# Sequence changes in a nanobody against a nuclease-related domain-containing protein from *Abiotrophia*

Target, nuclease-related domain-containing protein: MMRAASLDLAFLRLLKERYVLSDDESMRLSRLEKGYAGECRLDASIEMFGLGAFLLKDLWITEGKLPSTGCQIDAILAVNNQLVIIECKDFSGRFSYSPYHSKLNGYPYDNDLQGQAQRQRQYIRRFLQSKGLAPMPIKALVVFINPDIVLENRPGNFLTLADWQEFLARLSSCQPQAISPEYWQVLRACQYQNPYRPRSLSSVE

Starting binder, a nanobody (both chains are numbered sequentially from their first residue): QVQLQESGGGLVQAGGSLRLSCAVSGITFSENIFYWYRQAPGKQRELVAIIKSDGSTNYADSAKGRFTISRDNTKNTVYLQMDNLKPEDTAVYYCNAIKDGKFYWGQGTQVTVSS

A model of the two together, with the target as the first chain:
Amino acid sequence: MMRAASLDLAFLRLLKERYVLSDDESMRLSRLEKGYAGECRLDASIEMFGLGAFLLKDLWITEGKLPSTGCQIDAILAVNNQLVIIECKDFSGRFSYSPYHSKLNGYPYDNDLQGQAQRQRQYIRRFLQSKGLAPMPIKALVVFINPDIVLENRPGNFLTLADWQEFLARLSSCQPQAISPEYWQVLRACQYQNPYRPRSLSSVE
Amino acid sequence: QVQLQESGGGLVQAGGSLRLSCAVSGITFSENIFYWYRQAPGKQRELVAIIKSDGSTNYADSAKGRFTISRDNTKNTVYLQMDNLKPEDTAVYYCNAIKDGKFYWGQGTQVTVSS
Repeated sequence: MMRAASLDLAFLRLLKERYVLSDDESMRLSRLEKGYAGECRLDASIEMFGLGAFLLKDLWITEGKLPSTGCQIDAILAVNNQLVIIECKDFSGRFSYSPYHSKLNGYPYDNDLQGQAQRQRQYIRRFLQSKGLAPMPIKALVVFINPDIVLENRPGNFLTLADWQEFLARLSSCQPQAISPEYWQVLRACQYQNPYRPRSLSSVE
Repeated sequence: QVQLQESGGGLVQAGGSLRLSCAVSGITFSENIFYWYRQAPGKQRELVAIIKSDGSTNYADSAKGRFTISRDNTKNTVYLQMDNLKPEDTAVYYCNAIKDGKFYWGQGTQVTVSS
């Protein structure tokens, strides 16, 4: 099943049906559409390898606090006694990684994607501990789903489409196994369907 | 270094069959995963079928039940058997492998399905 559009995207789509959008609204809609399309391509790739039953989409993780204080996660693959946290980026052109001076197409890129990935991993670890669950291996990946991206100086957990495809092929080999039901249940409860759109992990900083 | 060479394309009427072949060199065939993609005019290249080193397979929904990917480790060749072909299957078909995080493609073979 296709993932639901965010409330912000759904609102701008509805607004566009009735009004001429401002330049700012049109640019924002374009960015949201591109992000959503990239996430849908990520989901389709996972389905292609027969891993769809292990995919959790659009999670909002809190440590038992108010929903507005949580951590947003695009996707988790929960399979083979591990969790794979996935942040999906649909960038084209050239992304040059540097700890403090990353660039996208020659322009400064301010979001710390590696820091975000590691914070997401720690949030999930703490969340599971808060539910009384034993530690489980967790990988945090940043997947650049657009085939036209060139990555420079990237960390090992930054995957191009080719890397991602190879990762999925390996993960799906030898009859993939569901994780233990108690882990699945607590994570599945974090998939949001409510009208409130949680803040992205980068905005929490 | 990695070389992929497709053959077996052609013109066929709807309902017909074709078998595509992909000769592979420059990579350890038995340990690798191979893919068939296709690209129709004006469309993005799409993944159609996968065969993994253990022989297990996956298919796009549009290909399930009609296409069969297979491999012959003694001939270093990947096959795509395409049955019950439809006009929407018309595309250039590409064999693909991944090595060291990079895609390698053949030159493609044209499949044209007439109604």

Everything said here about structure or binding was computed; none of it was measured.

1. Modeling suggested that, upon I33E/K52Y, the binder lost much of its affinity for the target. In the starting design, Ile33 in CDR1 only grazed the target's Ala169, while Lys52 in CDR2 hydrogen-bonded to the target's Ser172. With both mutations in place, the model no longer settled on a reliable placement, so the new contacts cannot be read. One plausible cause is Glu33, which put a negative charge beside a small, nonpolar alanine. The starting design remained the incumbent.

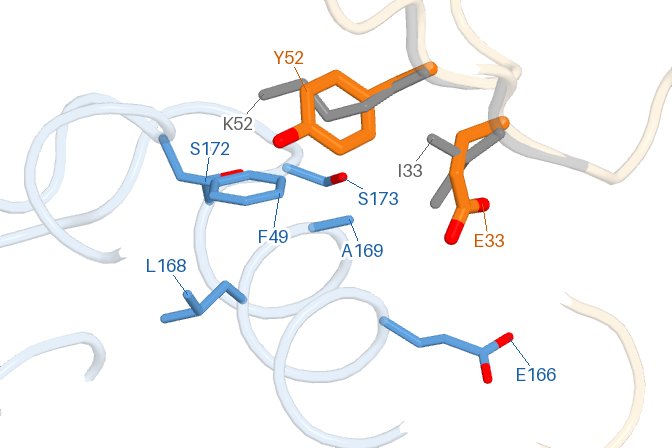
Close-up of K52Y and I33E laid onto the earlier design's pose, with old side chains in gray, new ones in orange and target residues, including Phe49, Ala169 and Ser172, in blue. Here and below, any dashes link polar atoms that lie close in one sampled model; the text follows the consensus of the predictions, so the two can differ.

2. After Y35H/I50L, the predicted affinity for the target was lower than the incumbent's. Tyr35 in CDR1 had packed against the target's Phe49 and Gln165; His35 made only slight contact with Phe49 and Ala169. In CDR2, Ile50 had rested on the target's Met48 and Phe49, and Leu50 kept only Phe49. The binder also shifted on the surface. Its Gln44 gained hydrogen bonds to the backbone of the target's Ala162 and Pro147, and Leu47 reached Phe49, but Tyr37 lost its hydrogen bond to Gln165, Lys52 its bond to Ser172, and Asn58 its packing on Phe49. Histidine's smaller, more polar ring may have been a poorer partner for Phe49. Neither mutation was kept.

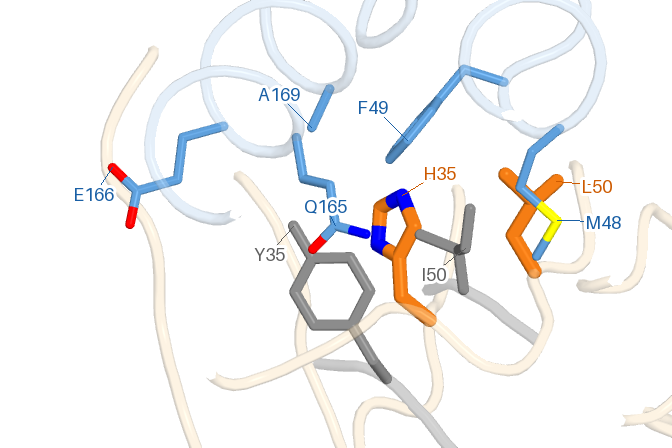
Close-up of Y35H and I50L beside the target's Met48, Phe49, Gln165, Glu166 and Ala169.

3. The Y35L/I50L/N96Q/I98V variant's affinity probably sank far below that of the incumbent. Two of the changes were in CDR3: Asn96, which had brushed the target's Gln165, and Ile98, which had packed on the target's Ala162 and Gln165. The others again replaced Tyr35 and Ile50, which sat against Phe49. No dependable arrangement emerged from the model. Leu35 is greasy but has no aromatic ring or hydroxyl group, which may have cost the contact with Phe49 and Gln165, although four simultaneous changes prevent a firm assignment. The incumbent stood.

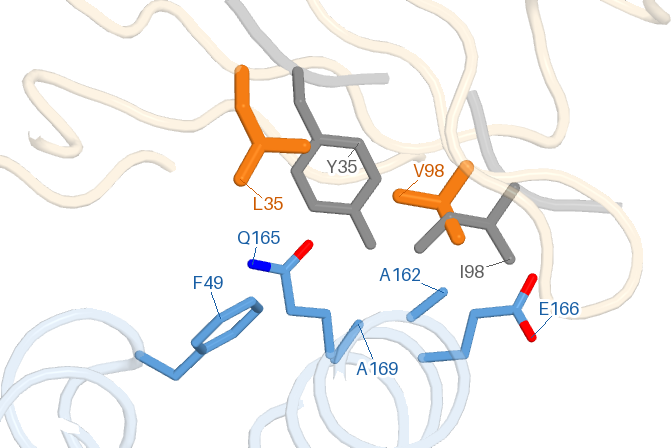
Close-up of I98V and Y35L near the target's Phe49, Ala162, Gln165, Glu166 and Ala169.

4. With Y59R/F103I adopted, the target was expected to be held more weakly than by the incumbent. Residue 59, in CDR2, made only marginal contact with the target's Met48 both before and after. In CDR3, Phe103 had packed on the target's Leu161, Ala162 and Gln165; Ile103 touched the same three only lightly. Elsewhere, the binder's Gln44 packed on the target's Arg41, and the Asn58 side chain gained hydrogen bonds to the backbone of Glu47 and Met48. In exchange, Asn58 left Phe49 and Ala60 left Met48. The loss of Ala60's nonpolar contact may have contributed, but the mixed changes do not settle the matter. Both mutations were dropped.

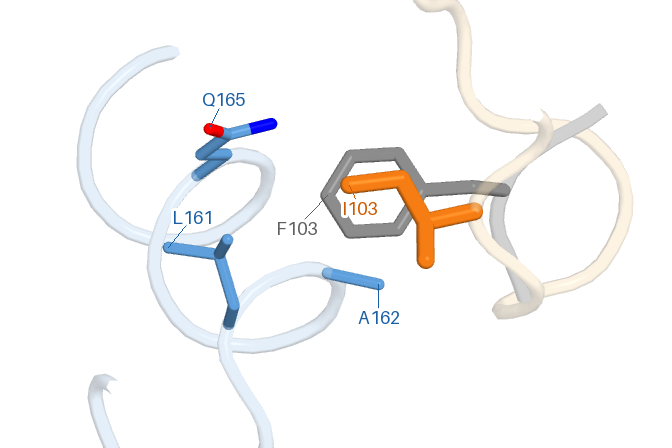
Close-up of F103I beside the target's Leu161, Ala162 and Gln165.

5. Modeling suggested that, upon Y35T/K52I/D54I/Y59D, the binder lost a great deal of affinity for the target. The last three mutations fell in CDR2, where Lys52 had bonded to the target's Ser172 while Asp54 and Tyr59 made only fleeting contact with Cys174 and Met48. The modeled complex was too uncertain to show what replaced these contacts. Thr35 is much smaller than tyrosine and has no ring to set against Phe49, a likely handicap. The incumbent was unchanged.

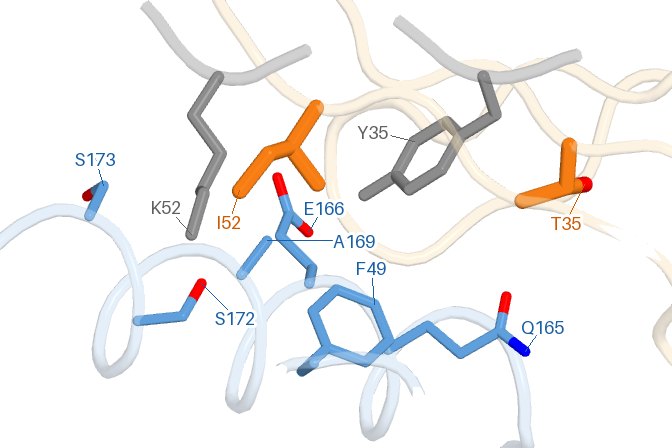
Close-up of K52I and Y35T near target residues including Phe49, Gln165, Ala169 and Ser172.

6. After I50P/Y59F/F103W, the predicted affinity for the target was much lower. Ile50 had been in contact with the target's Met48 and Phe49, and Phe103 with Leu161, Ala162 and Gln165, while Tyr59 contributed little. No trustworthy placement was obtained for the variant. Proline restricts the backbone, so Pro50 may have disturbed CDR2, though the larger Trp103 could equally have been at fault. The incumbent carried on without these changes.

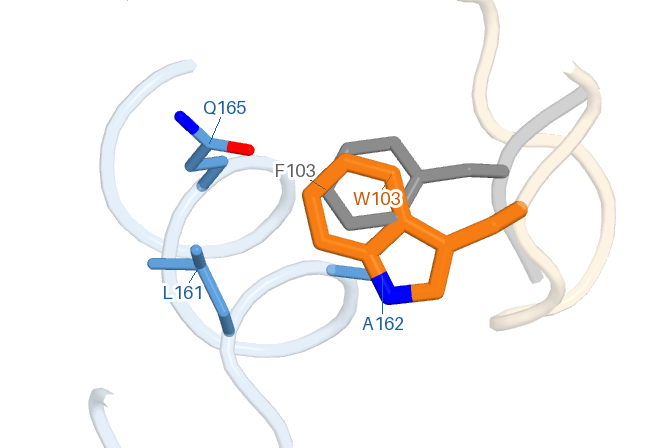
Close-up of F103W beside the target's Leu161, Ala162 and Gln165.

7. The I98V/F103D variant's affinity probably fell well below the incumbent's. Both positions lie in CDR3 and had packed on the target's Ala162 and Gln165, with Phe103 also reaching Leu161. The prediction gave no clear view of the altered interface. Val98 was a modest trim of a nonpolar side chain, whereas Asp103 placed a negative charge where a ring had met Leu161 and Ala162, probably an unfavorable exchange. Neither mutation entered the incumbent.

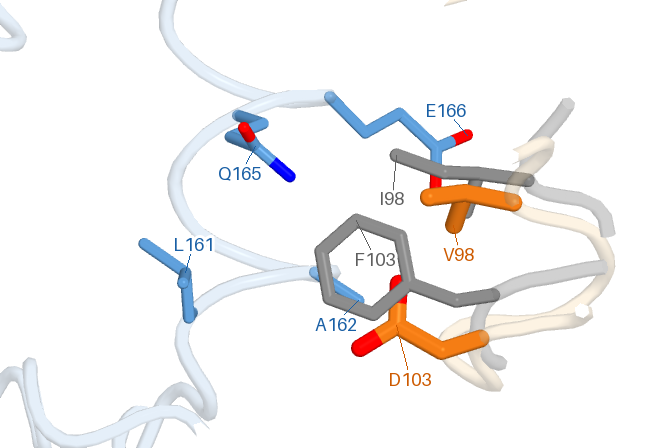
Close-up of F103D and I98V near the target's Leu161, Ala162, Gln165 and Glu166.

8. With Y35D/D54R/G101R adopted, the target was expected to be held far more weakly. Tyr35 had packed on the target's Phe49 and Gln165. Asp54 had only a glancing contact with Cys174, and Gly101 in CDR3 skimmed Thr160, Ala162 and Asp163. The variant's position on the target could not be established. Asp35 replaced an aromatic ring with a charge next to Phe49, which may have weakened the site. The incumbent kept its original residues.

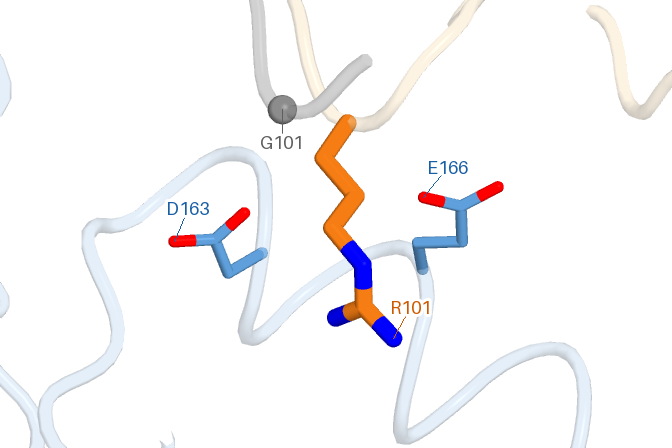
Close-up of G101R laid onto the earlier design's pose, near the target's Asp163 and Glu166.

9. Modeling suggested that, upon I33E/N58Y/F103K, the binder lost affinity for the target by a wide margin. Ile33 had lightly touched the target's Ala169, Asn58 in CDR2 had packed on Phe49, and Phe103 had covered Leu161, Ala162 and Gln165. What became of those contacts is unknown, because the model reached no firm solution. Lys103 brought a positive charge to a largely nonpolar patch, one possible reason among three. The incumbent was retained.

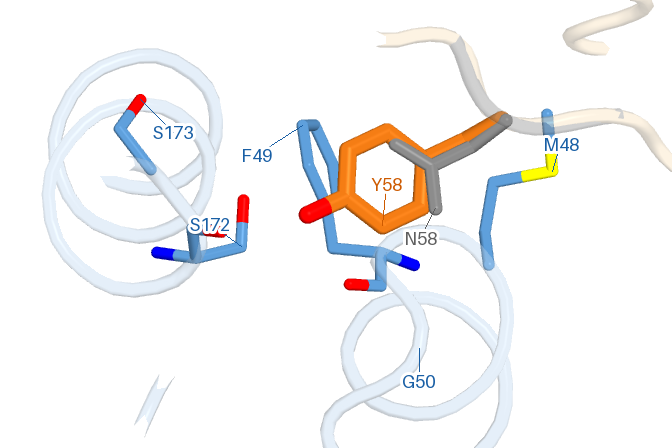
Close-up of N58Y laid onto the earlier design's pose, near target residues including Met48, Phe49 and Ser172.

10. After K52L/I98T/G101F, the predicted affinity for the target was far lower. Lys52 had hydrogen-bonded to the target's Ser172, Ile98 had packed on Ala162 and Gln165, and Gly101 had only skimmed the surface. The replacement contacts could not be resolved. Thr98 is more polar than isoleucine and may have suited Ala162 less well; the bulky Phe101 is another suspect. All three changes were set aside.

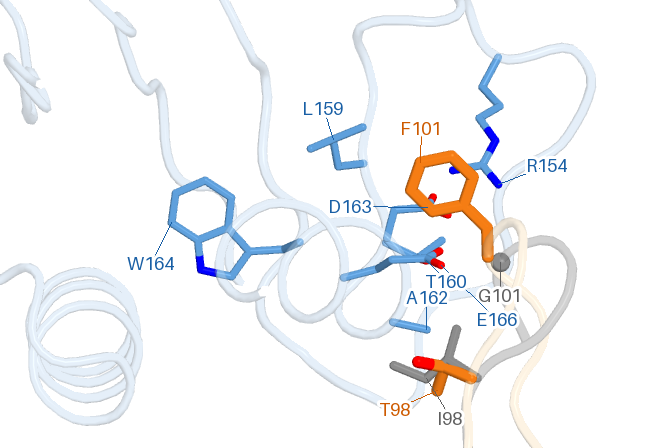
Close-up of G101F and I98T laid onto the earlier design's pose, near target residues including Ala162, Asp163 and Glu166.

11. The I33N/I98V/F103A variant's affinity probably rose above that of the incumbent. Asn33 touched the target's Ala169 as lightly as Ile33 had. Val98 still packed on Ala162 but exchanged Gln165 for Glu166, and Ala103 retained only a faint contact with Ala162. Around them, the binder's Tyr37 packed on the target's Gln165, Asn96 hydrogen-bonded to that same residue, and Gln44 packed on Arg41, while Asn58 gave up Phe49. The smaller Ala103 may have made room for this rearrangement, though the three mutations were not separated. All three were carried forward in a new incumbent.

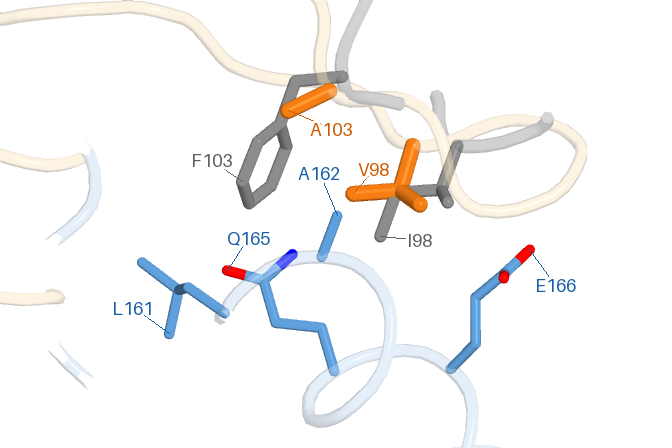
Close-up of I98V and F103A near the target's Leu161, Ala162, Gln165 and Glu166.

12. With Y59G/D100E adopted, the target was expected to be held more tightly than by the incumbent. Gly59 made the same marginal contact with the target's Met48 as Tyr59. At position 100 in CDR3, the binder's backbone hydrogen bond to the target's Glu166 survived the change from aspartate to glutamate. Val98 added packing on Gln165, whereas Tyr37 lost its own packing there. These small shifts do not clearly explain the gain. Both mutations joined the incumbent.

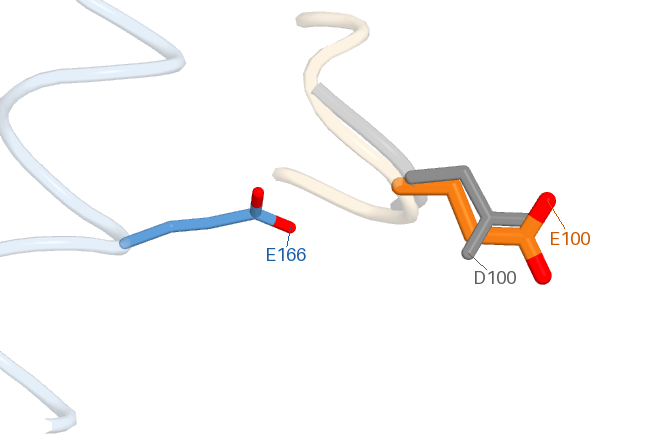
Close-up of D100E beside the target's Glu166.

13. Modeling suggested that, upon F34Y/K52Q/S53E/D54G, the binder gained affinity for the target. Residues 34, 53 and 54 had no lasting contact with the target before or after. The visible change was at position 52: Lys52 had hydrogen-bonded to the target's Ser172, while Gln52 packed on Phe49. An uncharged side chain may settle more easily against that nonpolar ring, but the other three mutations could also have contributed. All four became part of the incumbent.

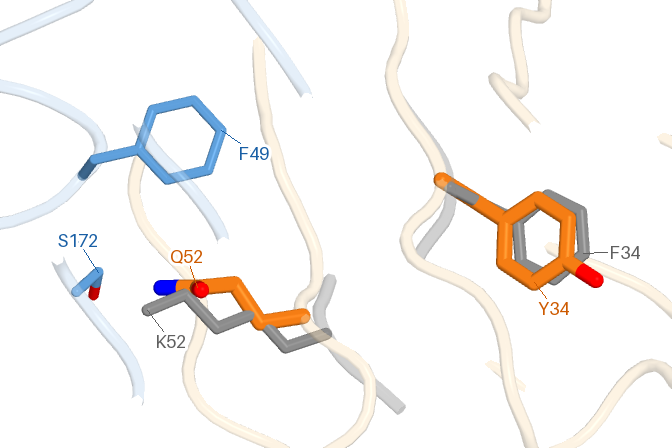
Close-up of K52Q and F34Y near the target's Phe49 and Ser172.

14. After Y35T/N58Y/E100K/G101R, the predicted affinity for the target was far lower than the incumbent's. In that incumbent, Tyr35 packed on the target's Phe49 and Gln165, and the Asn58 side chain both packed on Met48 and hydrogen-bonded to its backbone. Glu100 and Gly101 each made a backbone hydrogen bond to Glu166. The variant yielded no interpretable interface. Arg101 introduced a long side chain where glycine had none, possibly crowding this close contact. None of the four was kept.

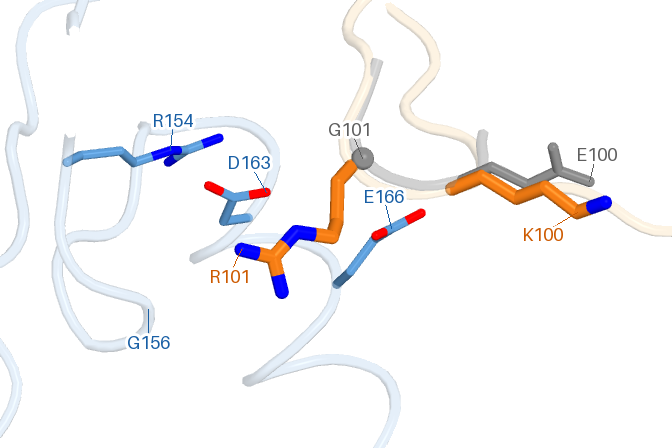
Close-up of G101R and E100K laid onto the earlier design's pose, near the target's Arg154, Gly156, Asp163 and Glu166.

15. The N58H/V98K/G101K variant's affinity probably dropped far below the incumbent's. Asn58 had engaged the target's Met48, Val98 had packed on Ala162, Gln165 and Glu166, and the Gly101 backbone had bonded to Glu166. The fate of these contacts could not be determined. Lys98 could in principle attract Glu166, but it also replaced a compact nonpolar side chain with a long charged one beside Ala162, which may have outweighed any such benefit. The incumbent held its place.

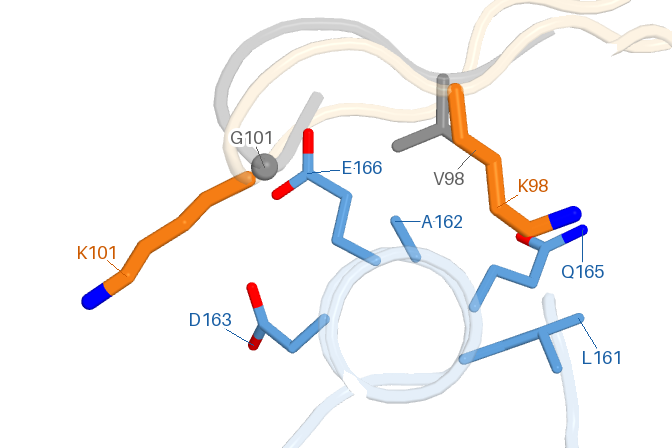
Close-up of G101K and V98K laid onto the earlier design's pose, near the target's Leu161, Ala162, Asp163, Gln165 and Glu166.

16. With Y35I/G101D/A103Q adopted, the target was expected to be held much more weakly. Tyr35 had packed on the target's Phe49 and Gln165, the Gly101 backbone had bonded to Glu166, and Ala103 had made slight contact with Ala162. Once more, the model offered no secure arrangement. Asp101 would bring a negative charge close to the target's Glu166, so repulsion is a reasonable suspicion. The mutations were not adopted.

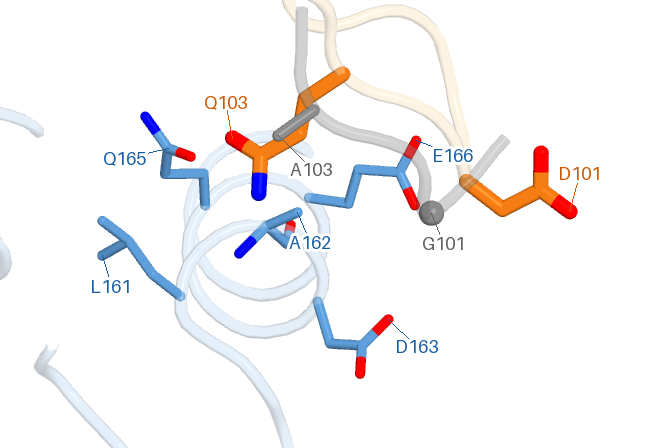
Close-up of G101D and A103Q laid onto the earlier design's pose, near the target's Leu161, Ala162, Asp163, Gln165 and Glu166.

The overall best was therefore the design from paragraph 13, which carries I33N/F34Y/K52Q/S53E/D54G/Y59G/I98V/D100E/F103A and has a predicted affinity far above that of the starting design.

Final binder: QVQLQESGGGLVQAGGSLRLSCAVSGITFSENNYYWYRQAPGKQRELVAIIQEGGSTNGADSAKGRFTISRDNTKNTVYLQMDNLKPEDTAVYYCNAVKEGKAYWGQGTQVTVSS

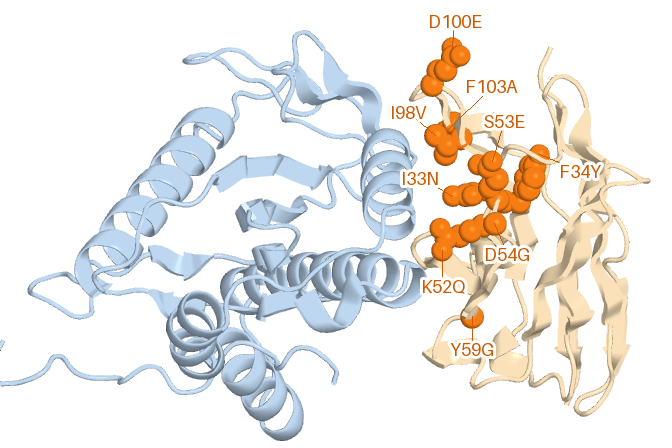
The whole final complex, with the target in pale blue, the binder in pale orange and the side chains that differ from the start as orange spheres.

The predictions favor a binder that places a mostly nonpolar surface on the target's Met48, Phe49, Leu161 and Ala162 and adds polar contacts around Gln165 and Glu166. Tyr35 looks central: histidine, leucine, threonine, aspartate and isoleucine all accompanied losses there, though never alone. Ile50 is best kept, as designs with leucine or proline fared worse, again alongside other changes. Framework residues Leu47 and Ala60 support the Met48 contact, and Tyr37 and Asn96 hydrogen-bond to Gln165.

At position 98, a compact nonpolar side chain such as valine is favored over threonine or lysine. Position 103 did well with a small alanine; isoleucine, tryptophan, aspartate, lysine and glutamine all appeared in weaker designs. Gly101 is best left alone, since every larger replacement came with a large predicted loss. Asn58 is preferable to tyrosine or histidine, and glutamine suited position 52 where tyrosine, isoleucine and leucine did not. Glutamate at position 33 is best avoided, while asparagine was tolerated. Because every design changed several residues at once, these preferences are guides for the next round, not isolated effects.